The target is a phage protein from Streptococcus, which may be a single domain of a longer protein.

Target sequence: MKNRIIDVFKVVNCLLVITVENPDFEDLRVNQFVKIGDKKYRVRSVPMIHSTPPQSVLNRDTFTIDYTDDEWLDKEAVFTTN

Starting binder, a nanobody numbered sequentially along the chain: QVQLVESGGGLVQAGGSLRLSCAASGSISSYQLEGWYRQAPGKQRELVATINSPGRTYYADSVKGRFTISRDNAKNTVYLQMNSLKPEDTAVYYCRHLLVTEEDMPVYWGQGTQVTVSS

Predicted complex (target, then binder):
């Protein structure tokens, strides 16, 4: 399963921080949409990478969405390219 | 700024054990998601294990039951205990810290430590 959600953390004042395994989004951008279950969310942020490993592979596996009470652990995140 | 230093890699026979350590300097007290990733030659970097601030762990299916992630908050160090090692576990292992502050979500990577498992 690509983009399987393995961690969901509530950040004070309205964000969920979502981390996936088997990520397929190297160039995810703020305001792209992600579908989780039957709902669609806007990506609010991506983490800032401060150090790059000696091998130049970007490893993006985390993004944020607006807070929701829904339970997304173990679901697949599907990003639209358009 | 946070600096991560991995140690504990090396050459080990199949079926053996190693314990990796990732010491963090300049740690932040907010939310943290700490983890180990690995990259074998010619492959994409893959998740091995994570531990979050409350202590919830996650393991890739390929390592479940063999690897254990743990954290010593007093030493600001994350460990990966690797048991029943297989040649397929041969890779460079990287620790990673995701921090969430009021201002941003910085990600820090270590420089990596080589693990080689001989048959």
């Amino acid at each position: 399963m690509k983009n399987r959600i393995i961690d969901v953390f509530k950040v004070v004042n309205c964000l969920l921080v979502i981390t996936v395994e088997n990520p397929d989004f190297e160039d995810l951008r703020v305001n792209q949409f992600v579908k989780i279950g039957d709902k669609k969310y806007r990506v609010r942020s991506v983490p800032m990478i401060h150090s790059t490993p000696p091998q130049s592979v970007l490893n993006r596996d985390t993004f944020t969405i607006d807070y929701t009470d829904d339970e997304w652990l173990d679901k697949e995140a599907v990003f639209t390219t358009n | 700024q946070v600096q991560l230093v991995e140690s504990g890699g090396g050459l080990v026979q199949a079926g053996g054990s190693l314990r990796l350590s990732c010491a963090a300097s300049g740690s932040i007290s907010s939310y943290q998601l700490e983890g180990w990733y690995r990259q074998a030659p010619g492959k994409q970097r893959e998740l091995v294990a994570t531990i979050n601030s409350p202590g919830r762990t996650y393991y890739a299916d390929s390592v479940k039951g063999r690897f254990t992630i743990s954290r010593d908050n007093a030493k600001n160090t994350v460990y990966l205990q690797m048991n029943s090692l297989k040649p397929e576990d041969t890779a460079v292992y990287y620790c990673r810290h995701l921090l969430v502050t009021e201002e941003d979500m910085p990600v820090y990577w270590g420089q990596g430590t080589q693990v080689t498992v001989s048959s």

Each effect below comes from comparing a structure prediction model's interface scores for two designs, so structures and outcomes alike are computed, not measured.

The first mutant carries two substitutions, arginine 56 to proline in the binder's second binding loop (CDR2) and valine 100 to alanine in its third (CDR3). Together they are predicted to lower binding by a large margin, and the parent sequence stays as it was. In the parent, Arg56 only grazes the target's Leu73, while Val100 packs against Val17 on a target strand. The model finds no dependable placement for the mutant, so there are no new contacts to read. Alanine's smaller side chain may fill the space by Val17 less well, but the two changes cannot be separated.

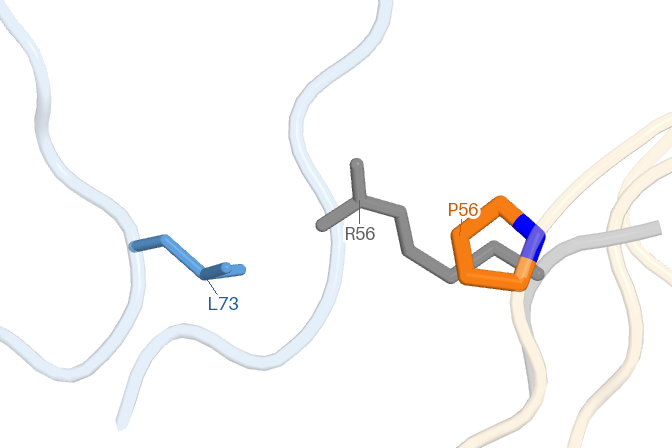
Close-up of arginine 56 to proline near target residue Leu73, with the old side chain in gray, the new one in orange and the target in blue. Only one of the repeated predictions is pictured each time, with dashes for its possible hydrogen bonds; the description keeps to bonds found in a majority of the models.

Carrying methionine 105 to arginine in CDR3, the binder is probably a much weaker one than the parent sequence, which is kept. Met105 packs on the target's Val17, Ser45, Pro47 and Thr64, and its backbone pairs with that of Met48. With arginine, the predicted pose is no longer reliable. A likely reason is that a positive charge suits this largely uncharged patch poorly.

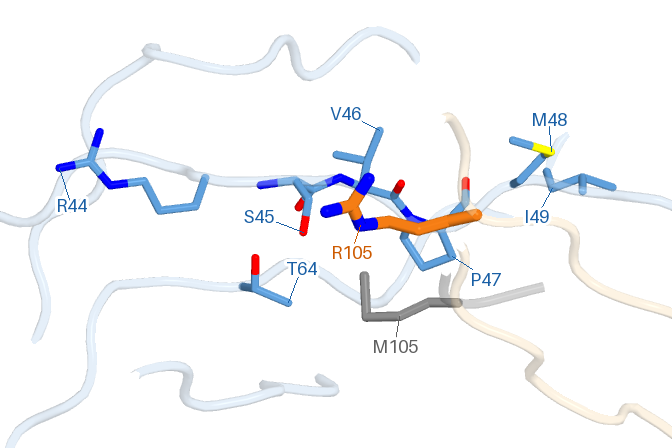
Close-up of methionine 105 to arginine, with target residues Arg44, Ser45, Val46, Pro47, Met48, Ile49 and Thr64.

Next comes a CDR3 substitution, leucine 98 to asparagine: it is predicted to weaken binding to the target strongly, so it is not carried forward. Leu98 makes only light contact with the target's Val17, Pro47 and Thr62, and the mutant has no trustworthy pose. Asparagine is polar where leucine is greasy, which may matter here, though such slight contacts do not account for so large a drop.

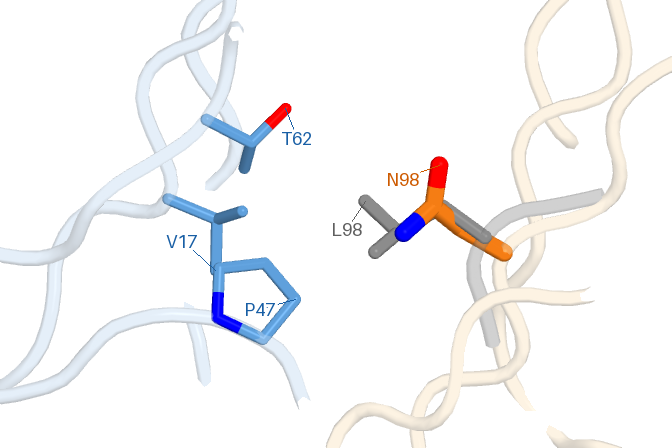
Close-up of leucine 98 to asparagine, with target residues Val17, Pro47 and Thr62.

Predicted affinity after valine 107 to proline, also in CDR3, stands far below that of the parent sequence, which remains in place. Val107 packs on the target's Pro47 and Ile49, and its backbone hydrogen-bonds with the backbones of Met48 and His50. The mutant's placement is too uncertain to interpret. Proline has no backbone N–H and a restricted shape, so it probably disturbs this strand-like pairing.

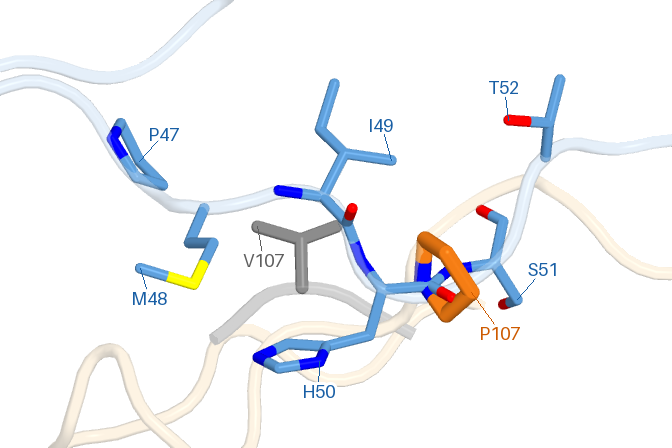
Close-up of valine 107 to proline, with target residues Pro47, Met48, Ile49, His50, Ser51 and Thr52.

The next mutant pairs two CDR3 substitutions, methionine 105 to isoleucine and tyrosine 108 to glutamine. As modelled, it underperforms the parent sequence badly and is dropped. Met105 holds the patch around Val17 and Pro47, and Tyr108 packs on the target's His50; neither replacement can be placed with confidence. Glutamine lacks the aromatic ring that tyrosine offers to His50, a plausible part of the loss, but the share of each change is unknown.

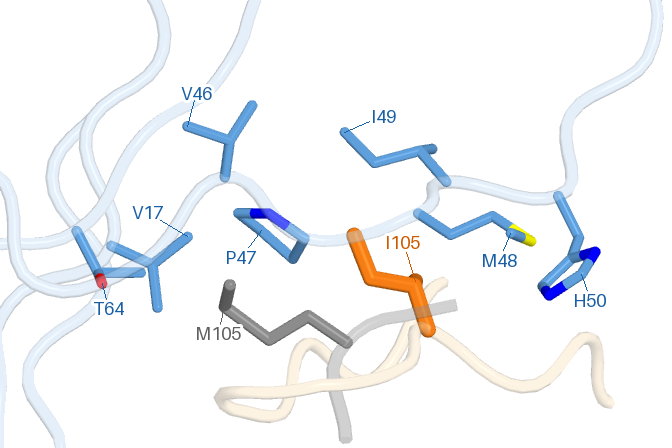
Close-up of methionine 105 to isoleucine, with target residues Val17, Val46, Pro47, Met48, Ile49, His50 and Thr64.

Here a single CDR3 substitution, proline 106 to methionine, is predicted to raise binding by a large margin, and the mutant becomes the new parent sequence. Both the old and the new side chain pack on the target's His50, so the direct contact hardly explains the gain. Elsewhere, Gln32 now reaches Val11, and Leu33 and Asn52 reach Phe9, while Leu33 leaves Thr19 and Tyr58 no longer packs on Glu21. Methionine's longer, more flexible side chain may simply settle better here.

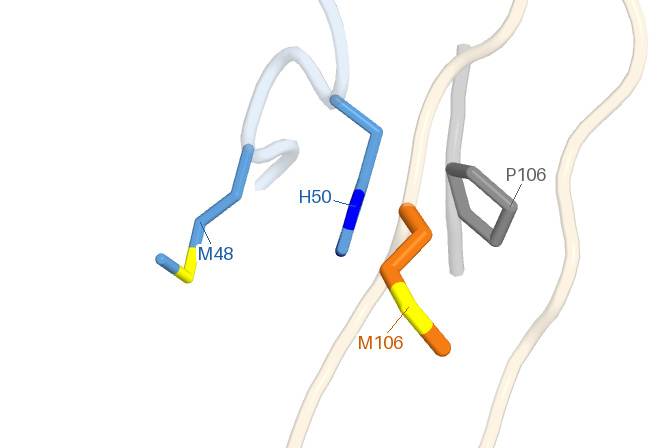
Close-up of proline 106 to methionine, with target residues Met48 and His50.

Carrying three CDR2 substitutions, asparagine 52 to histidine, proline 54 to alanine and tyrosine 58 to isoleucine, the binder is probably weaker than the parent sequence, which stays. His52 keeps both the hydrogen bond to Asp7 and the packing on Phe9. Ala54 all but loses Phe9, and Ile58 swaps Tyr58's packing on Ile6 and hydrogen bond to Glu21 for packing on Asp7. Isoleucine cannot replace tyrosine's hydrogen bond, which may contribute, though the three effects remain tangled.

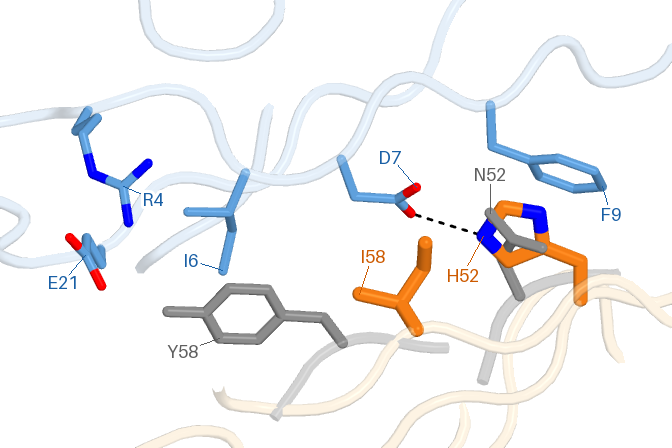
Close-up of asparagine 52 to histidine and tyrosine 58 to isoleucine, with target residues Arg4, Ile6, Asp7, Phe9 and Glu21.

Arginine 96 to valine, at the start of CDR3, is predicted to weaken binding to the target severely, and the parent sequence is retained. Arg96 forms a salt bridge with Asp61 in a target loop. The mutant yields no pose worth reading, but valine carries no charge and cannot make that bridge, which probably explains much of the loss.

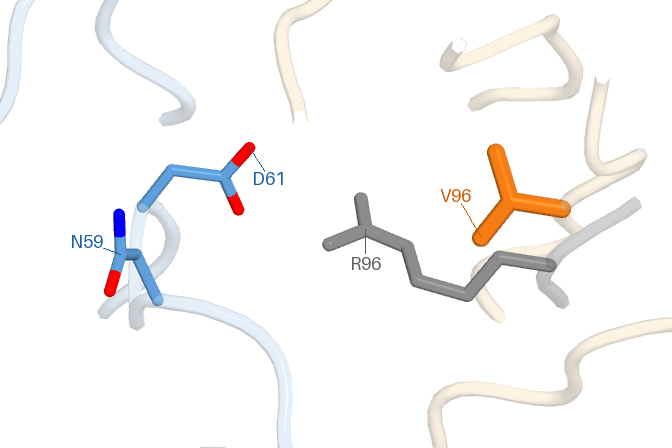
Close-up of arginine 96 to valine, with target residues Asn59 and Asp61.

Predicted affinity after asparagine 52 to methionine together with arginine 56 to tryptophan, both in CDR2, stands far below that of the parent sequence, which is unchanged. Met52 still packs on Phe9 but loses the hydrogen bond to Asp7. Arg56 had been hydrogen-bonded to the backbone of the target's Val8, whereas Trp56 finds no lasting partner. Two polar contacts vanish, a reasonable if unproven cause; new packing by Tyr31, Val100 and Glu102 does not compensate.

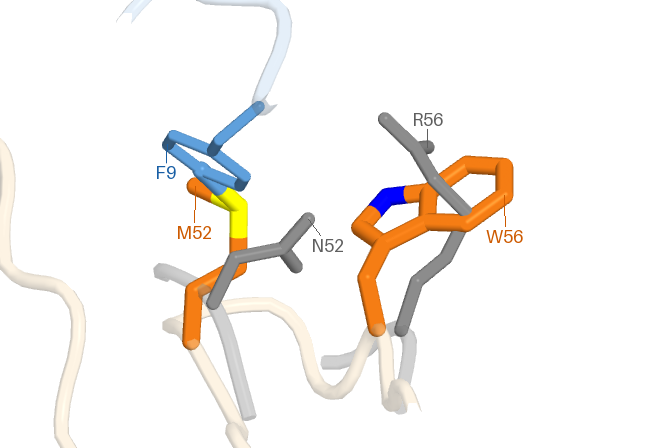
Close-up of asparagine 52 to methionine and arginine 56 to tryptophan, with target residue Phe9.

The next mutant combines leucine 33 to phenylalanine in CDR1 with tyrosine 58 to arginine in CDR2. It is predicted to underperform the parent sequence, which is kept. Phe33 trades Phe9 for Ile6, Asp7 and Thr19. Arg58 gains a salt bridge with Asp74 but gives up the hydrogen bond to Glu21 and lies close to the target's Arg4, where like charges probably repel. The binder's Tyr37 also loses its hydrogen bond to Asp61. Which substitution costs more is unclear.

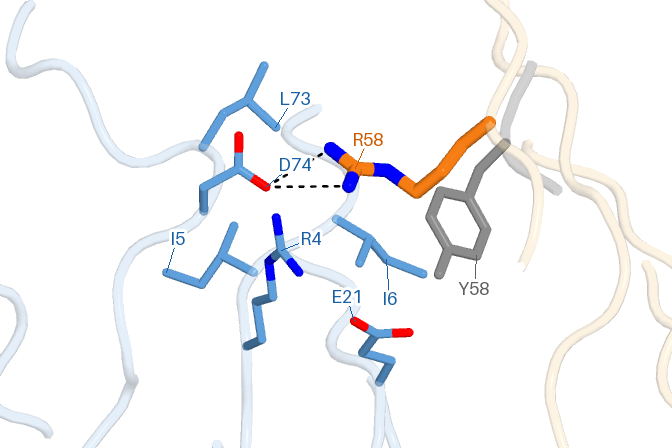
Close-up of tyrosine 58 to arginine, with target residues Arg4, Ile5, Ile6, Glu21, Leu73 and Asp74.

Here serine 30 to isoleucine and glutamate 34 to isoleucine, both in CDR1, join methionine 105 to leucine in CDR3, and the trio is predicted to raise binding; it becomes the new parent sequence. Ile30 now packs on Phe9, which Ser30 did not touch. Residue 34 has no steady target contact before or after. Leu105 keeps Pro47 and the backbone pairing with Met48 but drops several neighbors. Apolar contact between Ile30 and Phe9 may help, yet no single change can claim the gain.

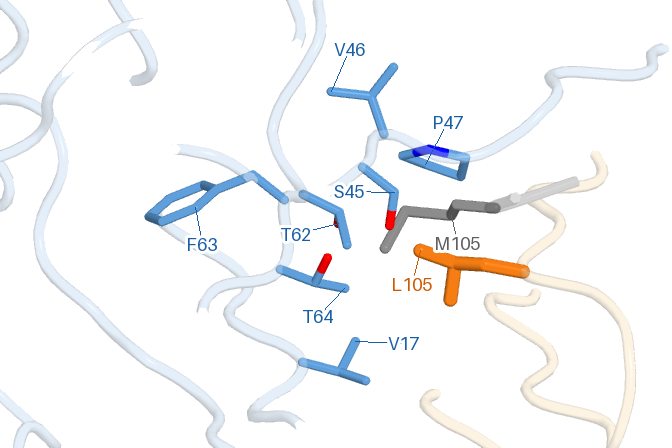
Close-up of methionine 105 to leucine, with target residues Val17, Ser45, Val46, Pro47, Thr62, Phe63 and Thr64.

Carrying tyrosine 58 to tryptophan in CDR2 and valine 107 to glutamine in CDR3, the binder is probably far weaker than the parent sequence, which stays. The whole pose differs. Trp58 abandons Ile6 and Glu21 for Lys10 and Val12, while Gln107 gives up Pro47 and pairs with the backbones of His50 and Thr52 instead. Polar glutamine may suit the old apolar contact poorly, but the two changes act together.

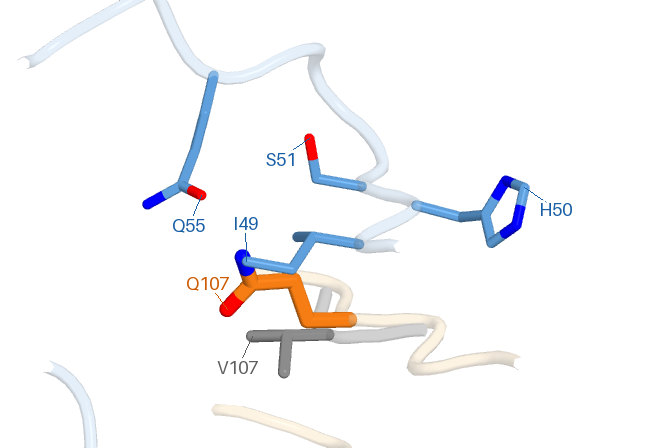
Close-up of tyrosine 58 to tryptophan and valine 107 to glutamine, with target residues Ile49, His50, Ser51 and Gln55.

Three substitutions follow, isoleucine 30 to threonine in CDR1 with asparagine 52 to valine and tyrosine 58 to glutamate in CDR2: together they are predicted to weaken binding greatly, and the parent sequence holds. Thr30 loses Phe9, Val52 keeps only apolar packing there without the hydrogen bond to Asp7, and Glu58 merely grazes Asp7 as the pose shifts. Placing a negative charge near the target's Asp7 and Glu21 is probably unfavorable, though the blame may be shared.

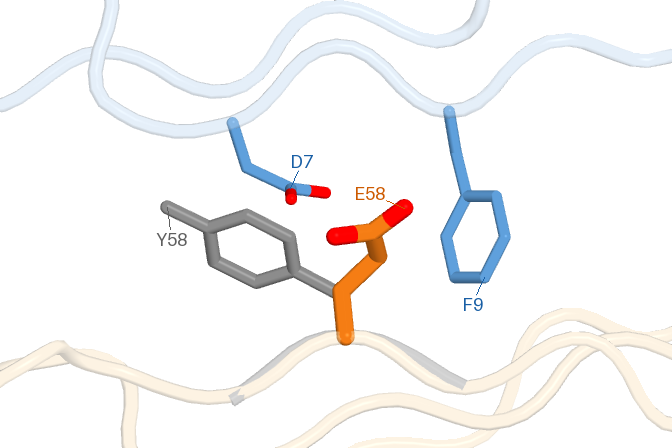
Close-up of asparagine 52 to valine and tyrosine 58 to glutamate, with target residues Asp7 and Phe9.

Predicted affinity after glutamine 32 to serine in CDR1 and valine 107 to leucine in CDR3 stands above that of the parent sequence, and this mutant replaces it. Residue 32 has no steady contact either way. Leu107 keeps Pro47 and the backbone pairing with Met48 and His50, and adds Ile49, perhaps because leucine is larger than valine. The binder's Gln44 also gains Glu26 and Arg60, while Arg96 loses a hydrogen bond to Thr62. The credit cannot be divided.

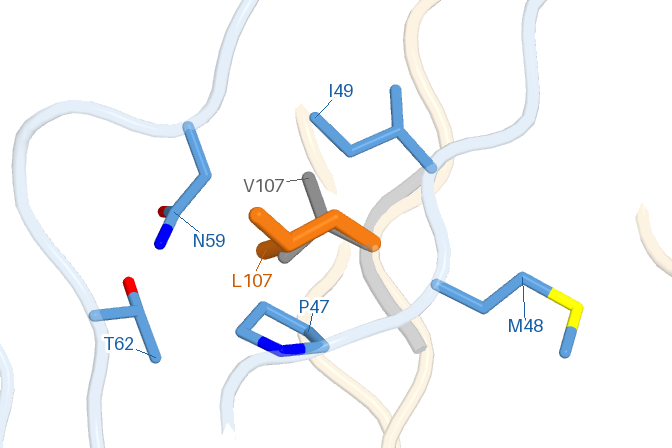
Close-up of valine 107 to leucine, with target residues Pro47, Met48, Ile49, Asn59 and Thr62.

The next mutant changes three neighbors in CDR3: leucine 105 to methionine, methionine 106 to proline and leucine 107 to valine. It is predicted to underperform the parent sequence by a wide margin and is set aside. Met105 actually touches more residues, Pro106 still packs on His50, and Val107 loses only Ile49. The shifted pose, however, costs Ile30 its packing on Phe9 and Tyr31 both Phe9 and Asp7. Those losses may matter more than the local contacts, but the trio cannot be untangled.

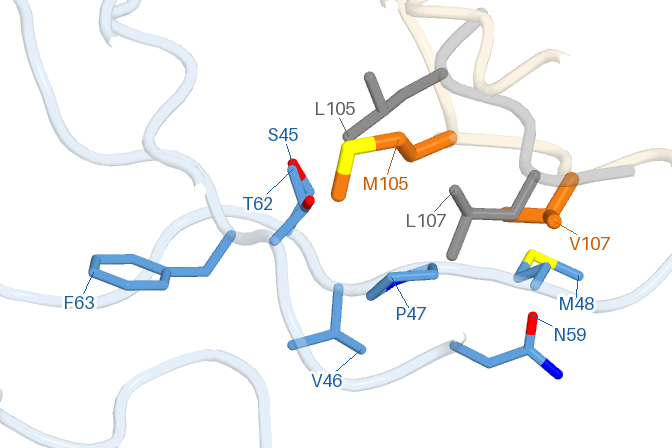
Close-up of leucine 105 to methionine and leucine 107 to valine, with target residues Ser45, Val46, Pro47, Met48, Asn59, Thr62 and Phe63.

Here leucine 33 to asparagine, a lone CDR1 substitution, is predicted to lower binding sharply, so the parent sequence remains. Leu33 packs on Asp7 and Thr19; Asn33 offers a hydrogen bond to Asp7 instead. Gln44 also loses Glu26 and Arg60, and Leu105 loses Val17. The new polar contact probably does not repay the lost apolar packing.

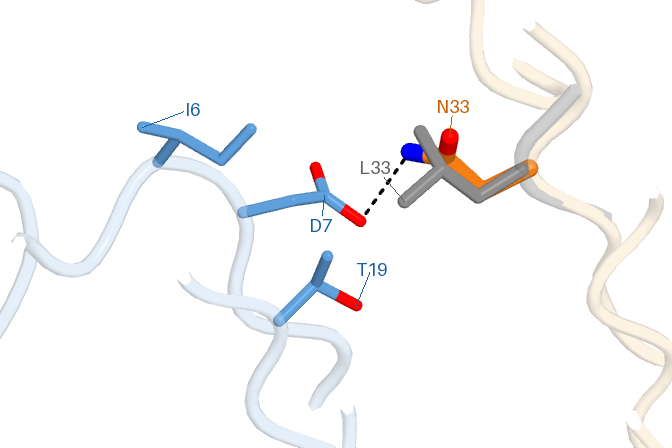
Close-up of leucine 33 to asparagine, with target residues Ile6, Asp7 and Thr19.

Carrying tyrosine 31 to phenylalanine in CDR1 and leucine 107 to tyrosine in CDR3, the binder is probably much weaker than the parent sequence, which is kept. Tyr107 gains hydrogen bonds to Asp61 and Thr62 and retains its backbone pairing, so its own contacts do not explain the drop. Phe31, lacking tyrosine's hydroxyl, cannot make the hydrogen bond to Asp7, and it leaves Phe9 too. That loss is a likely contributor, not a proven one.

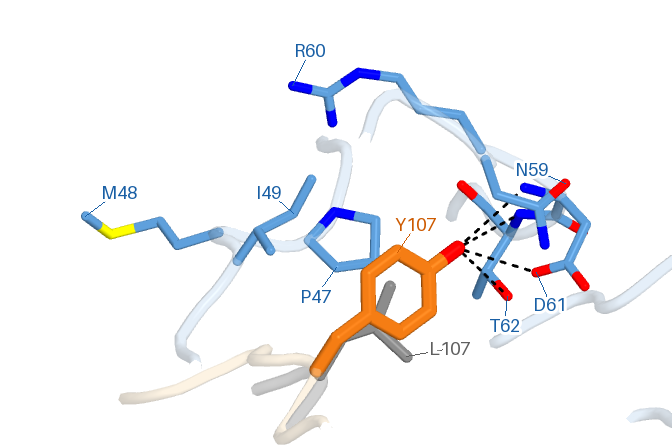
Close-up of leucine 107 to tyrosine, with target residues Pro47, Met48, Ile49, Asn59, Arg60, Asp61 and Thr62.

The overall best is therefore the mutant with serine 32 and leucine 107, which also carries isoleucine 30, isoleucine 34, leucine 105 and methionine 106. It is predicted to bind far better than the starting design.

Final binder sequence: QVQLVESGGGLVQAGGSLRLSCAASGSISIYSLIGWYRQAPGKQRELVATINSPGRTYYADSVKGRFTISRDNAKNTVYLQMNSLKPEDTAVYYCRHLLVTEEDLMLYWGQGTQVTVSS

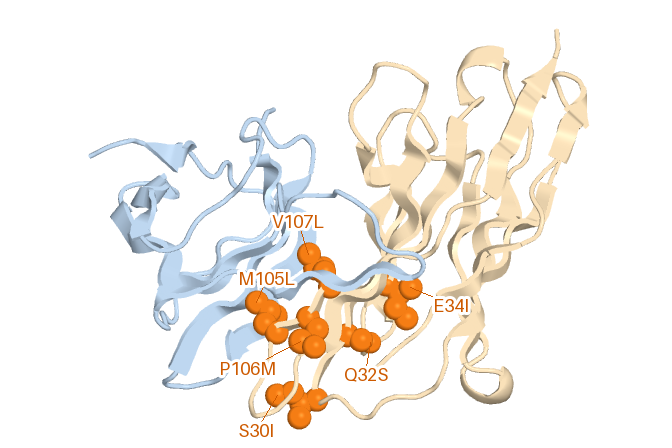
The whole final complex, with the target in pale blue, the binder in pale orange and the side chains that differ from the start as orange spheres.

For this target, the predictions favor a CDR3 that pairs backbone to backbone with Met48 and His50 while setting apolar side chains against the surface around Val17, Pro47 and Ile49. Methionine at 106 has the clearest support, having been tested alone; leucine at 105 and 107 appears only in favorable combinations. Position 98 favors leucine over asparagine. Arginine at 105 and proline at 107 are best avoided, each being costly by itself.

Around this core, the predictions favor Arg96 for its charge pairing with Asp61, and an apolar Leu33 beside Asp7 and Thr19. Support is more tentative for Tyr31 and Asn52, which hydrogen-bond to Asp7, for Tyr58, which does so to Glu21, and for an apolar residue at 30 against Phe9, because their replacements were always tested in company. Still, no mutant that changes Tyr58 improves on its parent, whether the newcomer is apolar, aromatic or charged. A sound habit here is to keep the polar anchors to Asp7, Glu21 and Asp61, and to judge a new contact by what the rest of the interface gives up for it.